# Fitting a helical minibinder to a charged enzyme surface

A surface that mixes charged side chains, exposed loop backbone and a few hydrophobic residues poses a chemical problem: a binder must compensate the polar groups it covers for the water they lose, while also matching their shape. Here that surface belongs to N-(5'-phosphoribosyl)anthranilate isomerase from the Terrabacteria group, and its partner is a 92-residue minibinder. All structures and binding effects here are model predictions, so experiments might show something different.

Target sequence: MTRIKLCGMRRLEDIEVVNELKPDYVGFIFAQKSRRYVRPDQAKQLIQRLAPSIKAVGVFVNDMDAQAVVDIARSCGLGAAQLHKDKGDARVDAIHTLIVKDSKPLTIIRAFSIASAEDVDPVEKSHADLVLVDHGGGGTGESFDWSLIQNLKRDFFLAGGLTPENVGEAIRLTKPLAVDASSSLETDGFKDPQKMRAFVQAVHDTDRELARG

Starting binder: SEREEELEEIERAVDRQRDAVAYVKRFIGRVRFFIREAEAALKKSKDREERAEILQDLRELRQALARKQRQLAAEEAELRRLEAEQRRLRAQ

A model of the two together, with the target as the first chain:
Amino acid sequence: MTRIKLCGMRRLEDIEVVNELKPDYVGFIFAQKSRRYVRPDQAKQLIQRLAPSIKAVGVFVNDMDAQAVVDIARSCGLGAAQLHKDKGDARVDAIHTLIVKDSKPLTIIRAFSIASAEDVDPVEKSHADLVLVDHGGGGTGESFDWSLIQNLKRDFFLAGGLTPENVGEAIRLTKPLAVDASSSLETDGFKDPQKMRAFVQAVHDTDRELARG
Amino acid sequence: SEREEELEEIERAVDRQRDAVAYVKRFIGRVRFFIREAEAALKKSKDREERAEILQDLRELRQALARKQRQLAAEEAELRRLEAEQRRLRAQ
Repeated sequence: MTRIKLCGMRRLEDIEVVNELKPDYVGFIFAQKSRRYVRPDQAKQLIQRLAPSIKAVGVFVNDMDAQAVVDIARSCGLGAAQLHKDKGDARVDAIHTLIVKDSKPLTIIRAFSIASAEDVDPVEKSHADLVLVDHGGGGTGESFDWSLIQNLKRDFFLAGGLTPENVGEAIRLTKPLAVDASSSLETDGFKDPQKMRAFVQAVHDTDRELARG
Repeated sequence: SEREEELEEIERAVDRQRDAVAYVKRFIGRVRFFIREAEAALKKSKDREERAEILQDLRELRQALARKQRQLAAEEAELRRLEAEQRRLRAQ
């Protein structure tokens, strides 16, 4: 079954909806310039209210070093840290060293922007526990071509422009471990419960269709 | 149906437990790598204070290894329990 990540949670109302839907992962964004930014103390309060089957994922860009990522993860009760804009695995490796020292689990997800076939080899070789592939951020209307990752041998999270309307095709074409959605689940800048339910339902419907055959 | 929901729930539980086992295995691998690095550093070190630090690191790493090996056994036992439950539900 395809796993589901719903990202950019900021409000108690958001947590109430995800506790009903029970996605596998819920994302909290710690990039201060993001419109979906949540302070660590606020994220802690929200995470404490998550259903126990849901893994809390903290999303970080490259403005925080390994120690800062781990400190926030421990303070908030994150199960995973998702890293963006890394130029290699140096931060991944540093976090793994810190995790060994404190002996507390933290799954590390490294995100990659895919614009061409040559972007795929680093995904295969990453030392991260899990990998996420996202559209290459051109900002020019260029879209992520899902055919670029059809032969990726490693399990991956698929992100970038996923909607209730397109996620079924994305799953059929790429067979990801998980699908991740954020902005498509919003109305007027806030998470919309009906869009969240529609996304989850679309994933489940696709998996049931594929199971038949 | 209620049966389909039970089967989906046990499948998710098995998947989560497989992740837990895999994570602990990777953690053990990293600890073993750091132990080998520390042992190599100890062989090359001649400074008394540096050697004492490496020996302390090795003690901590070996304790972490022992704890994680016990955890792996527990996580593998739980996986076996969940897989048996899944087989029972599928046979109905």

Each mutant makes one replacement in the incumbent, the best binder so far, and is compared with it.

## 1. Aspartate 15 to asparagine

With aspartate 15 changed to asparagine, interaction with the target is predicted to be favoured. On the binder's first helix, Asp15 only grazes target Arg3, and Asn15 lightly brushes Arg3 and Met1. The replacement removes a negative charge at nearly constant size, but these faint contacts do not explain the gain. The mutant becomes the incumbent.

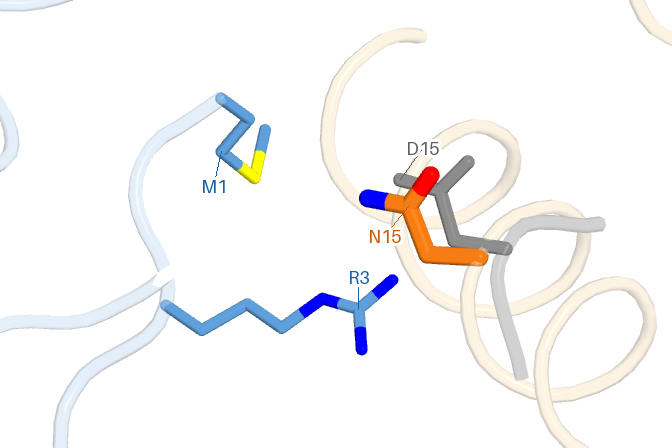
Aspartate 15 (gray) to asparagine (orange), with target Met1 and Arg3 in blue. In every panel, a dashed line is a polar contact in that particular model; the text counts only contacts that most of the models share.

## 2. Phenylalanine 27 to glutamine

The binder with phenylalanine 27 changed to glutamine is expected to bind far more avidly than the incumbent. Phe27 rests against target Ile99, Val100 and Ser103, whereas Gln27 just reaches Ile99. Elsewhere, binder Arg30 gains a hydrogen bond to target His96, and the second helix engages target Lys101 through an Asp57 salt bridge and Glu60 packing. Removing the rigid ring may let the helices settle more closely. Gln27 is carried forward.

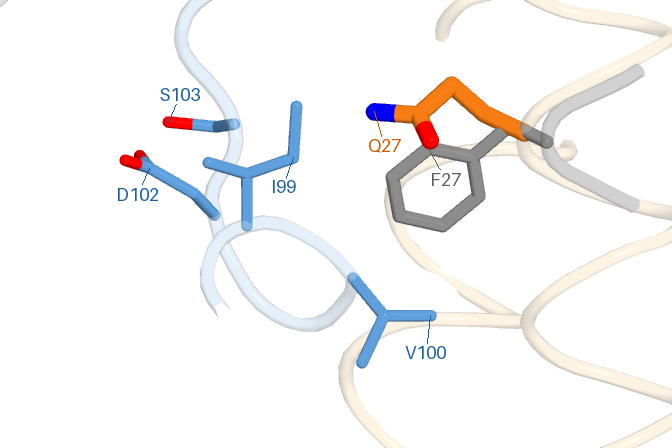
Phenylalanine 27 to glutamine, with target Ile99, Val100, Asp102 and Ser103.

## 3. Tyrosine 23 to histidine

Changing tyrosine 23 to histidine appears to impair predicted binding severely. Tyr23, on the first helix, lies against target Pro105 and Leu106 and hydrogen-bonds to the Leu106 backbone. The mutant cannot be placed reliably on the target, perhaps because the shorter histidine cannot reproduce that packing and reach. Tyr23 stays.

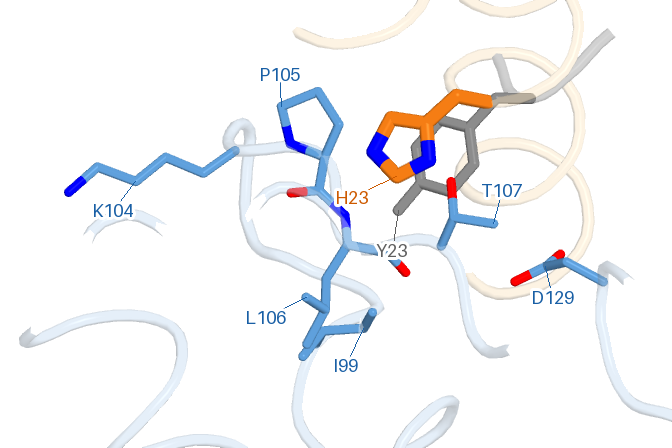
Tyrosine 23 to histidine, overlaid on the incumbent's pose, with target Pro105, Leu106 and their neighbours.

## 4. Leucine 61 to serine

With leucine 61 changed to serine, the modelled interaction is strongly disfavoured. Leu61, on the second helix, leans on target Lys101, and the mutant has no dependable bound arrangement. Lysine carries a hydrocarbon stalk beneath its charge, which leucine probably covers better than small, polar serine. Leu61 is retained.

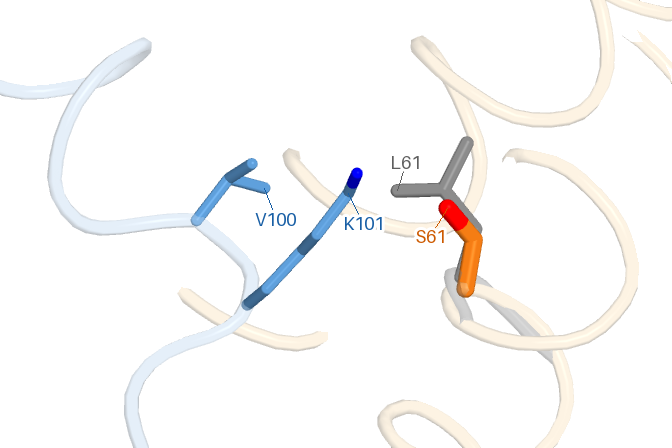
Leucine 61 to serine, overlaid on the incumbent's pose, with target Val100 and Lys101.

## 5. Alanine 64 to glutamine

The alanine 64 to glutamine mutant is expected to bind far less avidly than the incumbent. Ala64 sits a helical turn beyond Leu61 and also contacts target Lys101. With glutamine the binder's placement becomes uncertain, suggesting little room for a longer side chain. Ala64 remains.

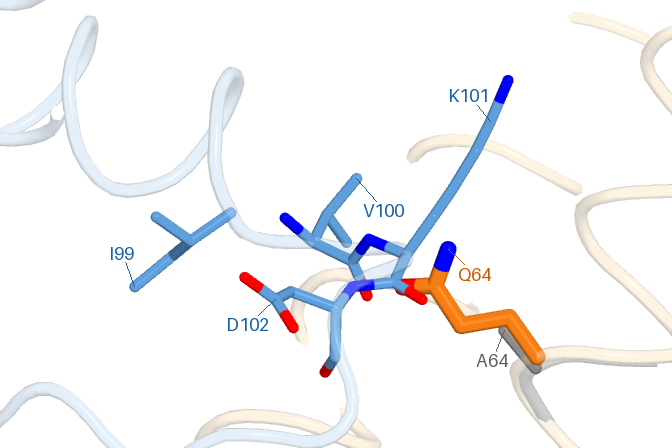
Alanine 64 to glutamine, overlaid on the incumbent's pose, with target Ile99 through Asp102.

## 6. Arginine 30 to tyrosine

Changing arginine 30 to tyrosine appears to weaken computed binding greatly. Arg30, on the first helix, packs against and hydrogen-bonds to target His96 while forming a salt bridge with Asp129. Tyr30 preserves the His96 interactions and adds a hydrogen bond to the backbone of target His127, but loses the bridge. The neutral bond seems a poor substitute for the charge pair, and Arg30 stays.

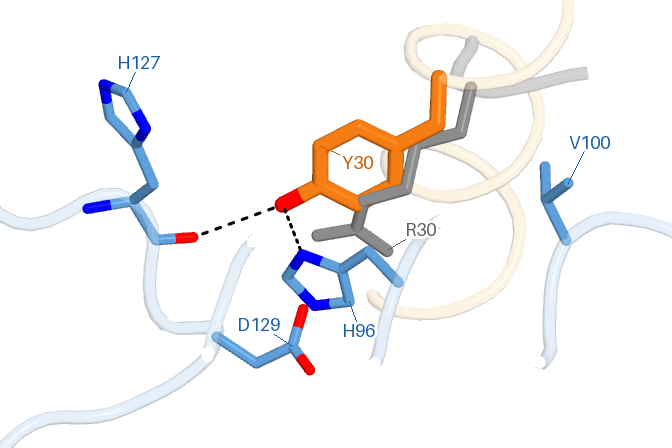
Arginine 30 to tyrosine, with target His96, Val100, His127 and Asp129.

## 7. Phenylalanine 34 to histidine

With phenylalanine 34 changed to histidine, interaction is predicted to be favoured. Either ring sits against target Thr97 and Val100, and binder Lys68 loses its hydrogen bond to the Val100 backbone. A more polar ring may suit the neighbouring threonine, though the contacts alone do not account for the improvement. His34 joins the incumbent.

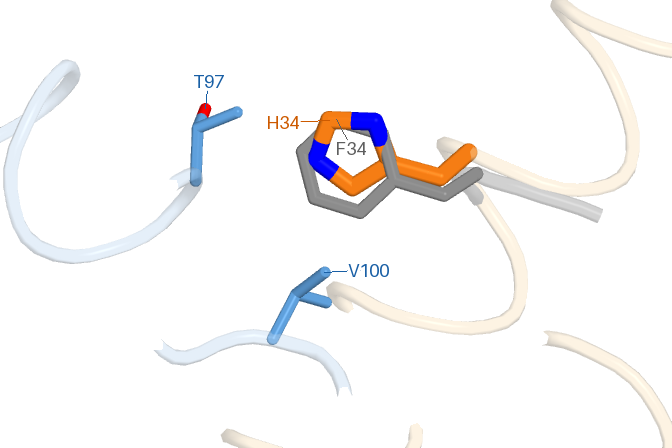
Phenylalanine 34 to histidine, with target Thr97 and Val100.

## 8. Phenylalanine 33 to lysine

The phenylalanine 33 to lysine mutant is expected to bind about as avidly as the incumbent. Neither side chain makes lasting contact with the target. Consecutive helical residues point roughly 100 degrees apart, so position 33 can miss a surface that position 34 meets. Phe33 is kept.

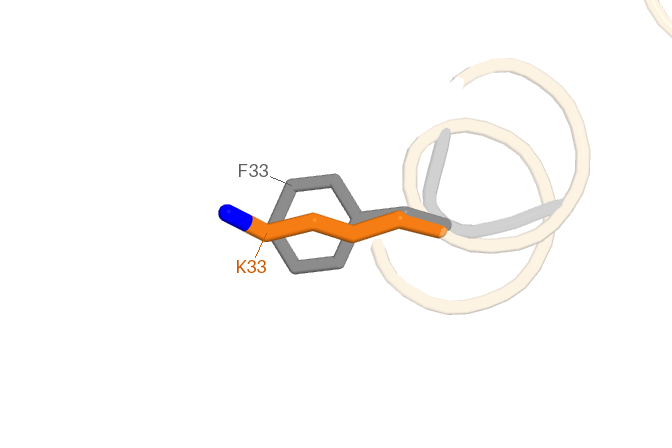
Phenylalanine 33 to lysine, with no target residue near enough to draw.

## 9. Glutamate 4 to isoleucine

Changing glutamate 4 to isoleucine appears to leave predicted binding about the same. Glu4, near the start of the first helix, packs against target Arg208 and forms salt bridges with it and Arg212, while Ile4 merely skims Arg208. Charge pairs at an interface's edge may add little because water competes for them. The incumbent stands.

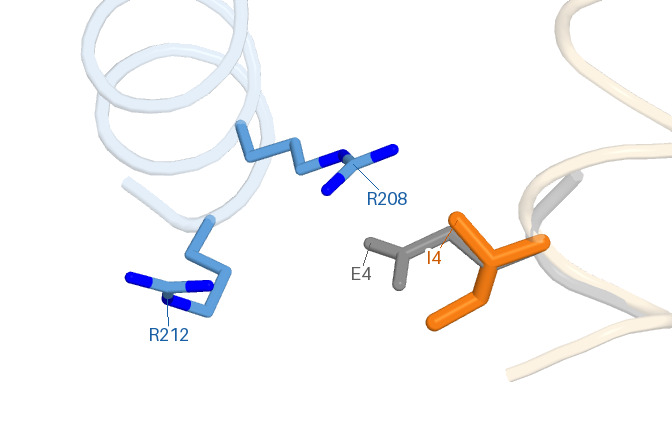
Glutamate 4 to isoleucine, with target Arg208 and Arg212.

## 10. Aspartate 19 to tyrosine

With aspartate 19 changed to tyrosine, the computed interaction is heavily disfavoured. Asp19, midway along the first helix, forms a salt bridge with Arg3 on a target strand. The mutant finds no convincing placement. Lost charge, added bulk or both could be responsible, and Asp19 is retained.

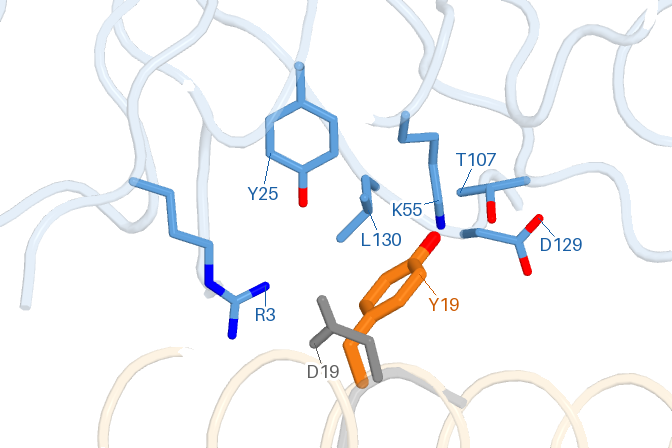
Aspartate 19 to tyrosine, overlaid on the incumbent's pose, with target Arg3, Tyr25, Thr107 and nearby residues.

## 11. Arginine 30 to glutamine

The arginine 30 to glutamine mutant is predicted to bind far less avidly than the incumbent. Arginine's contacts with target His96 and Asp129 give way to an uncertain binding arrangement. Glutamine can form hydrogen bonds but is shorter and neutral, which again points to the salt bridge. Arg30 remains.

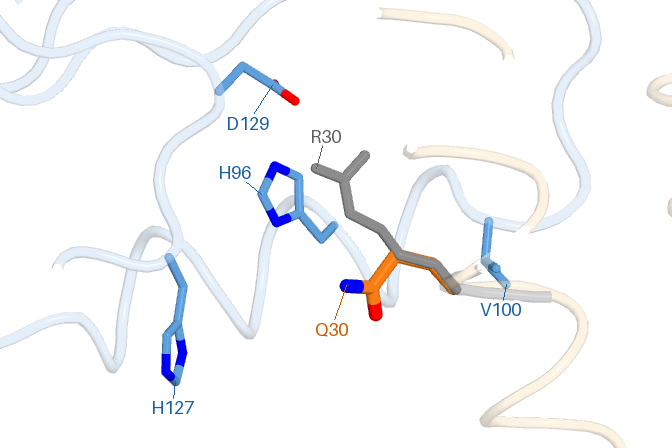
Arginine 30 to glutamine, overlaid on the incumbent's pose, with target His96, Val100, His127 and Asp129.

## 12. Arginine 26 to leucine

Changing arginine 26 to leucine appears to impair modelled binding sharply. Arg26, a turn from Arg30, lies against target Asp129 and pairs with its charge. Leu26 hardly reaches that residue, and its hydrocarbon offers a carboxylate no partner, a likely reason for the loss. Arg26 stays.

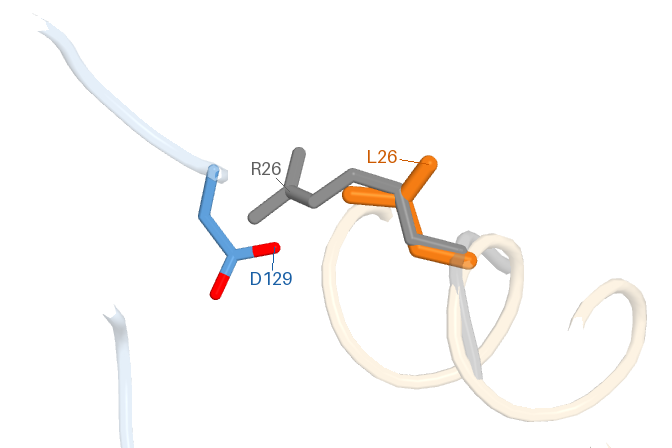
Arginine 26 to leucine, with target Asp129.

## 13. Arginine 30 to leucine

With arginine 30 changed to leucine, interaction is predicted to be disfavoured. Leu30 still packs against target His96 but cannot form the bridge to Asp129. The penalty is milder than with tyrosine, which also keeps that packing, so the contacts leave the difference unexplained. Arg30 is kept.

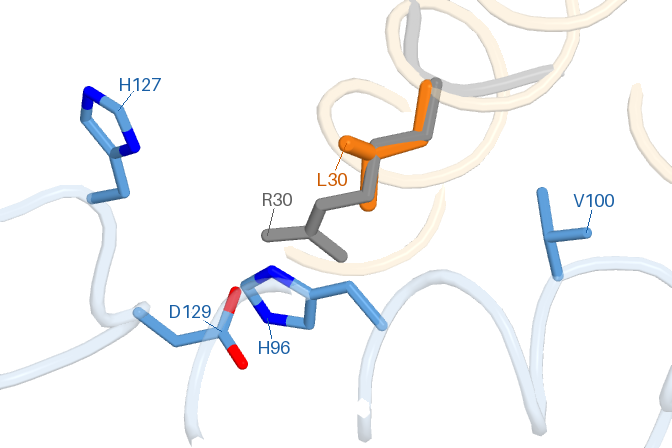
Arginine 30 to leucine, with target His96, Val100, His127 and Asp129.

## 14. Arginine 26 to histidine

The arginine 26 to histidine mutant is expected to bind much less avidly than the incumbent. Where Arg26 pairs with target Asp129, His26 leaves the complex without a trustworthy geometry. Histidine is shorter and mostly uncharged at neutral pH, so, like leucine, it probably cannot satisfy the carboxylate. The incumbent is unchanged.

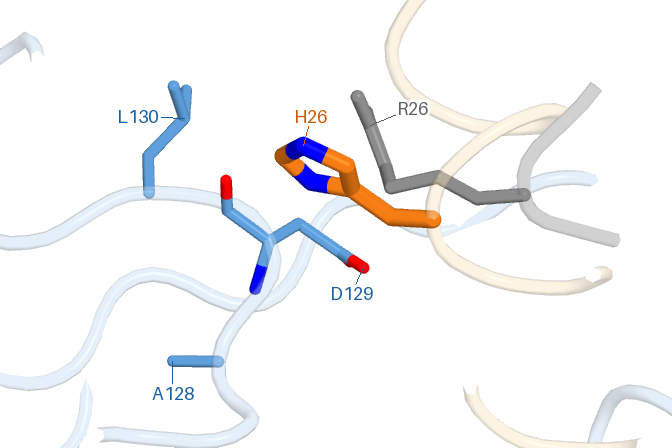
Arginine 26 to histidine, with target Ala128, Asp129 and Leu130.

## 15. Arginine 30 to alanine

Changing arginine 30 to alanine appears to reduce predicted binding greatly. A methyl group offers neither arginine's reach toward target His96 nor its charge for Asp129, and no reliable complex emerges. Since small and large neutral replacements all lose ground, crowding alone is an unlikely explanation. Arg30 stays.

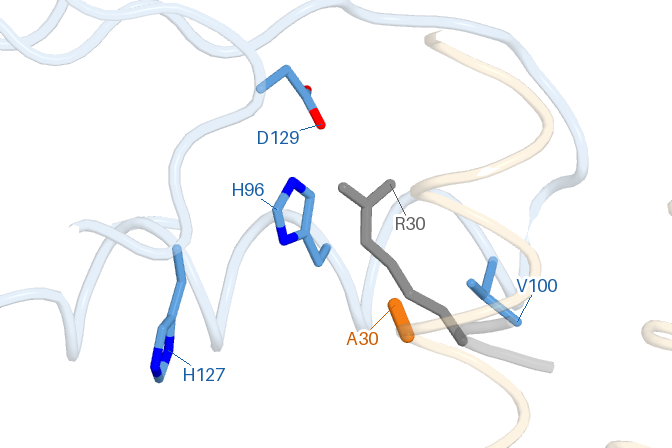
Arginine 30 to alanine, with target His96, Val100, His127 and Asp129.

## 16. Arginine 12 to phenylalanine

With arginine 12 changed to phenylalanine, the modelled interaction is disfavoured. Arg12, on the first helix, rests on target Met1, whereas Phe12 lies against Asp24. Trading a methionine contact for a nonpolar ring beside a carboxylate is plausibly a poor exchange. Arg12 is retained.

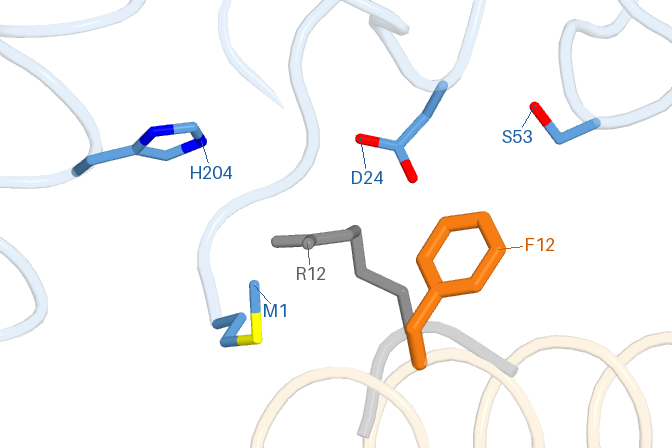
Arginine 12 to phenylalanine, with target Met1, Asp24, Ser53 and His204.

## 17. Lysine 68 to histidine

The lysine 68 to histidine mutant is expected to bind more avidly than the incumbent. Lys68, on the second helix, now hydrogen-bonds to the target backbone at Asp102, while His68 does so at Val100. Binder Gln27 also gains a hydrogen bond to the backbone of target Ile99. The shorter, stiffer side chain may align better with this stretch, where a target helix becomes a loop. His68 is carried forward.

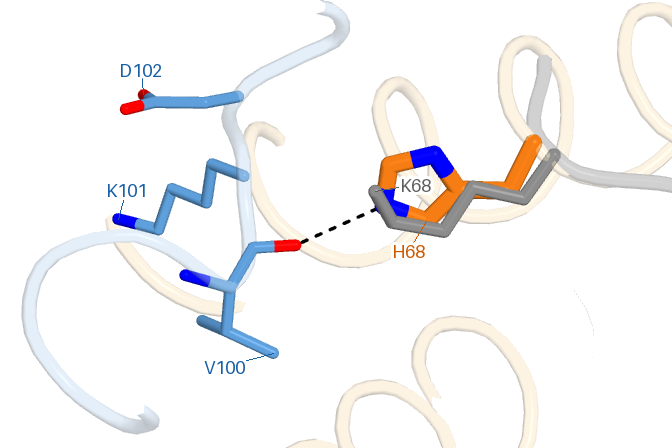
Lysine 68 to histidine, with target Val100, Lys101 and Asp102.

## 18. Glutamate 4 to glutamine

Changing glutamate 4 to glutamine appears to have essentially no effect on predicted binding. In this incumbent Glu4 forms a salt bridge with target Arg212, while Gln4 packs against Arg208 instead. As with isoleucine, the charge seems dispensable. Glu4 remains.

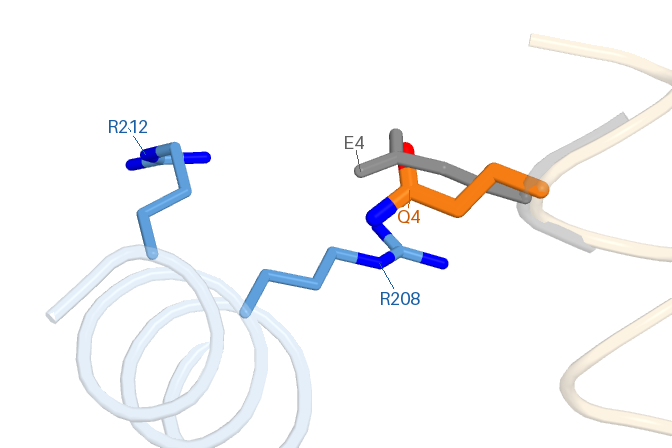
Glutamate 4 to glutamine, with target Arg208 and Arg212.

## The resulting binder and what the target wants

The best design is mutant 17, which carries Asn15, Gln27, His34 and His68. It is predicted to bind far better than the starting binder, and its interface is modelled with confidence.

Final binder: SEREEELEEIERAVNRQRDAVAYVKRQIGRVRFHIREAEAALKKSKDREERAEILQDLRELRQALARHQRQLAAEEAELRRLEAEQRRLRAQ

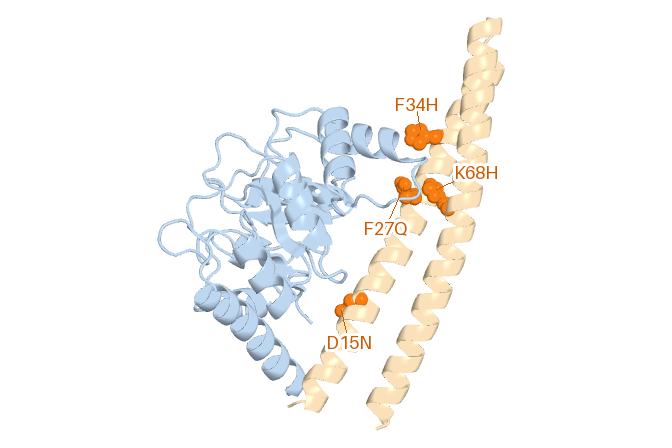
The final complex, with the target pale blue, the binder pale orange and side chains that differ from the start as orange spheres.

The predictions favour a first helix with well-matched partners along its middle: aspartate at 19 for target Arg3, tyrosine at 23 for Pro105 and the Leu106 backbone, and long, positive arginines at 26 and 30 for Asp129. Beside the target helix bearing Thr97, Ile99 and Val100, they prefer glutamine at binder position 27 and histidine at 34 over phenylalanine. Neutral asparagine is preferred to aspartate at 15, for no clear structural reason.

On the second helix, they favour hydrophobic Leu61 and small Ala64 against target Lys101, and His68 bonding to the target backbone. Binder Asp57 and Glu60 pair with the charge of Lys101, though neither is tested by replacement.

Binder positions 4 and 33 tolerate the replacements tried. The predictions argue against removing the central charges, shortening Tyr23 or Leu61, enlarging Ala64, or placing phenylalanine at 12.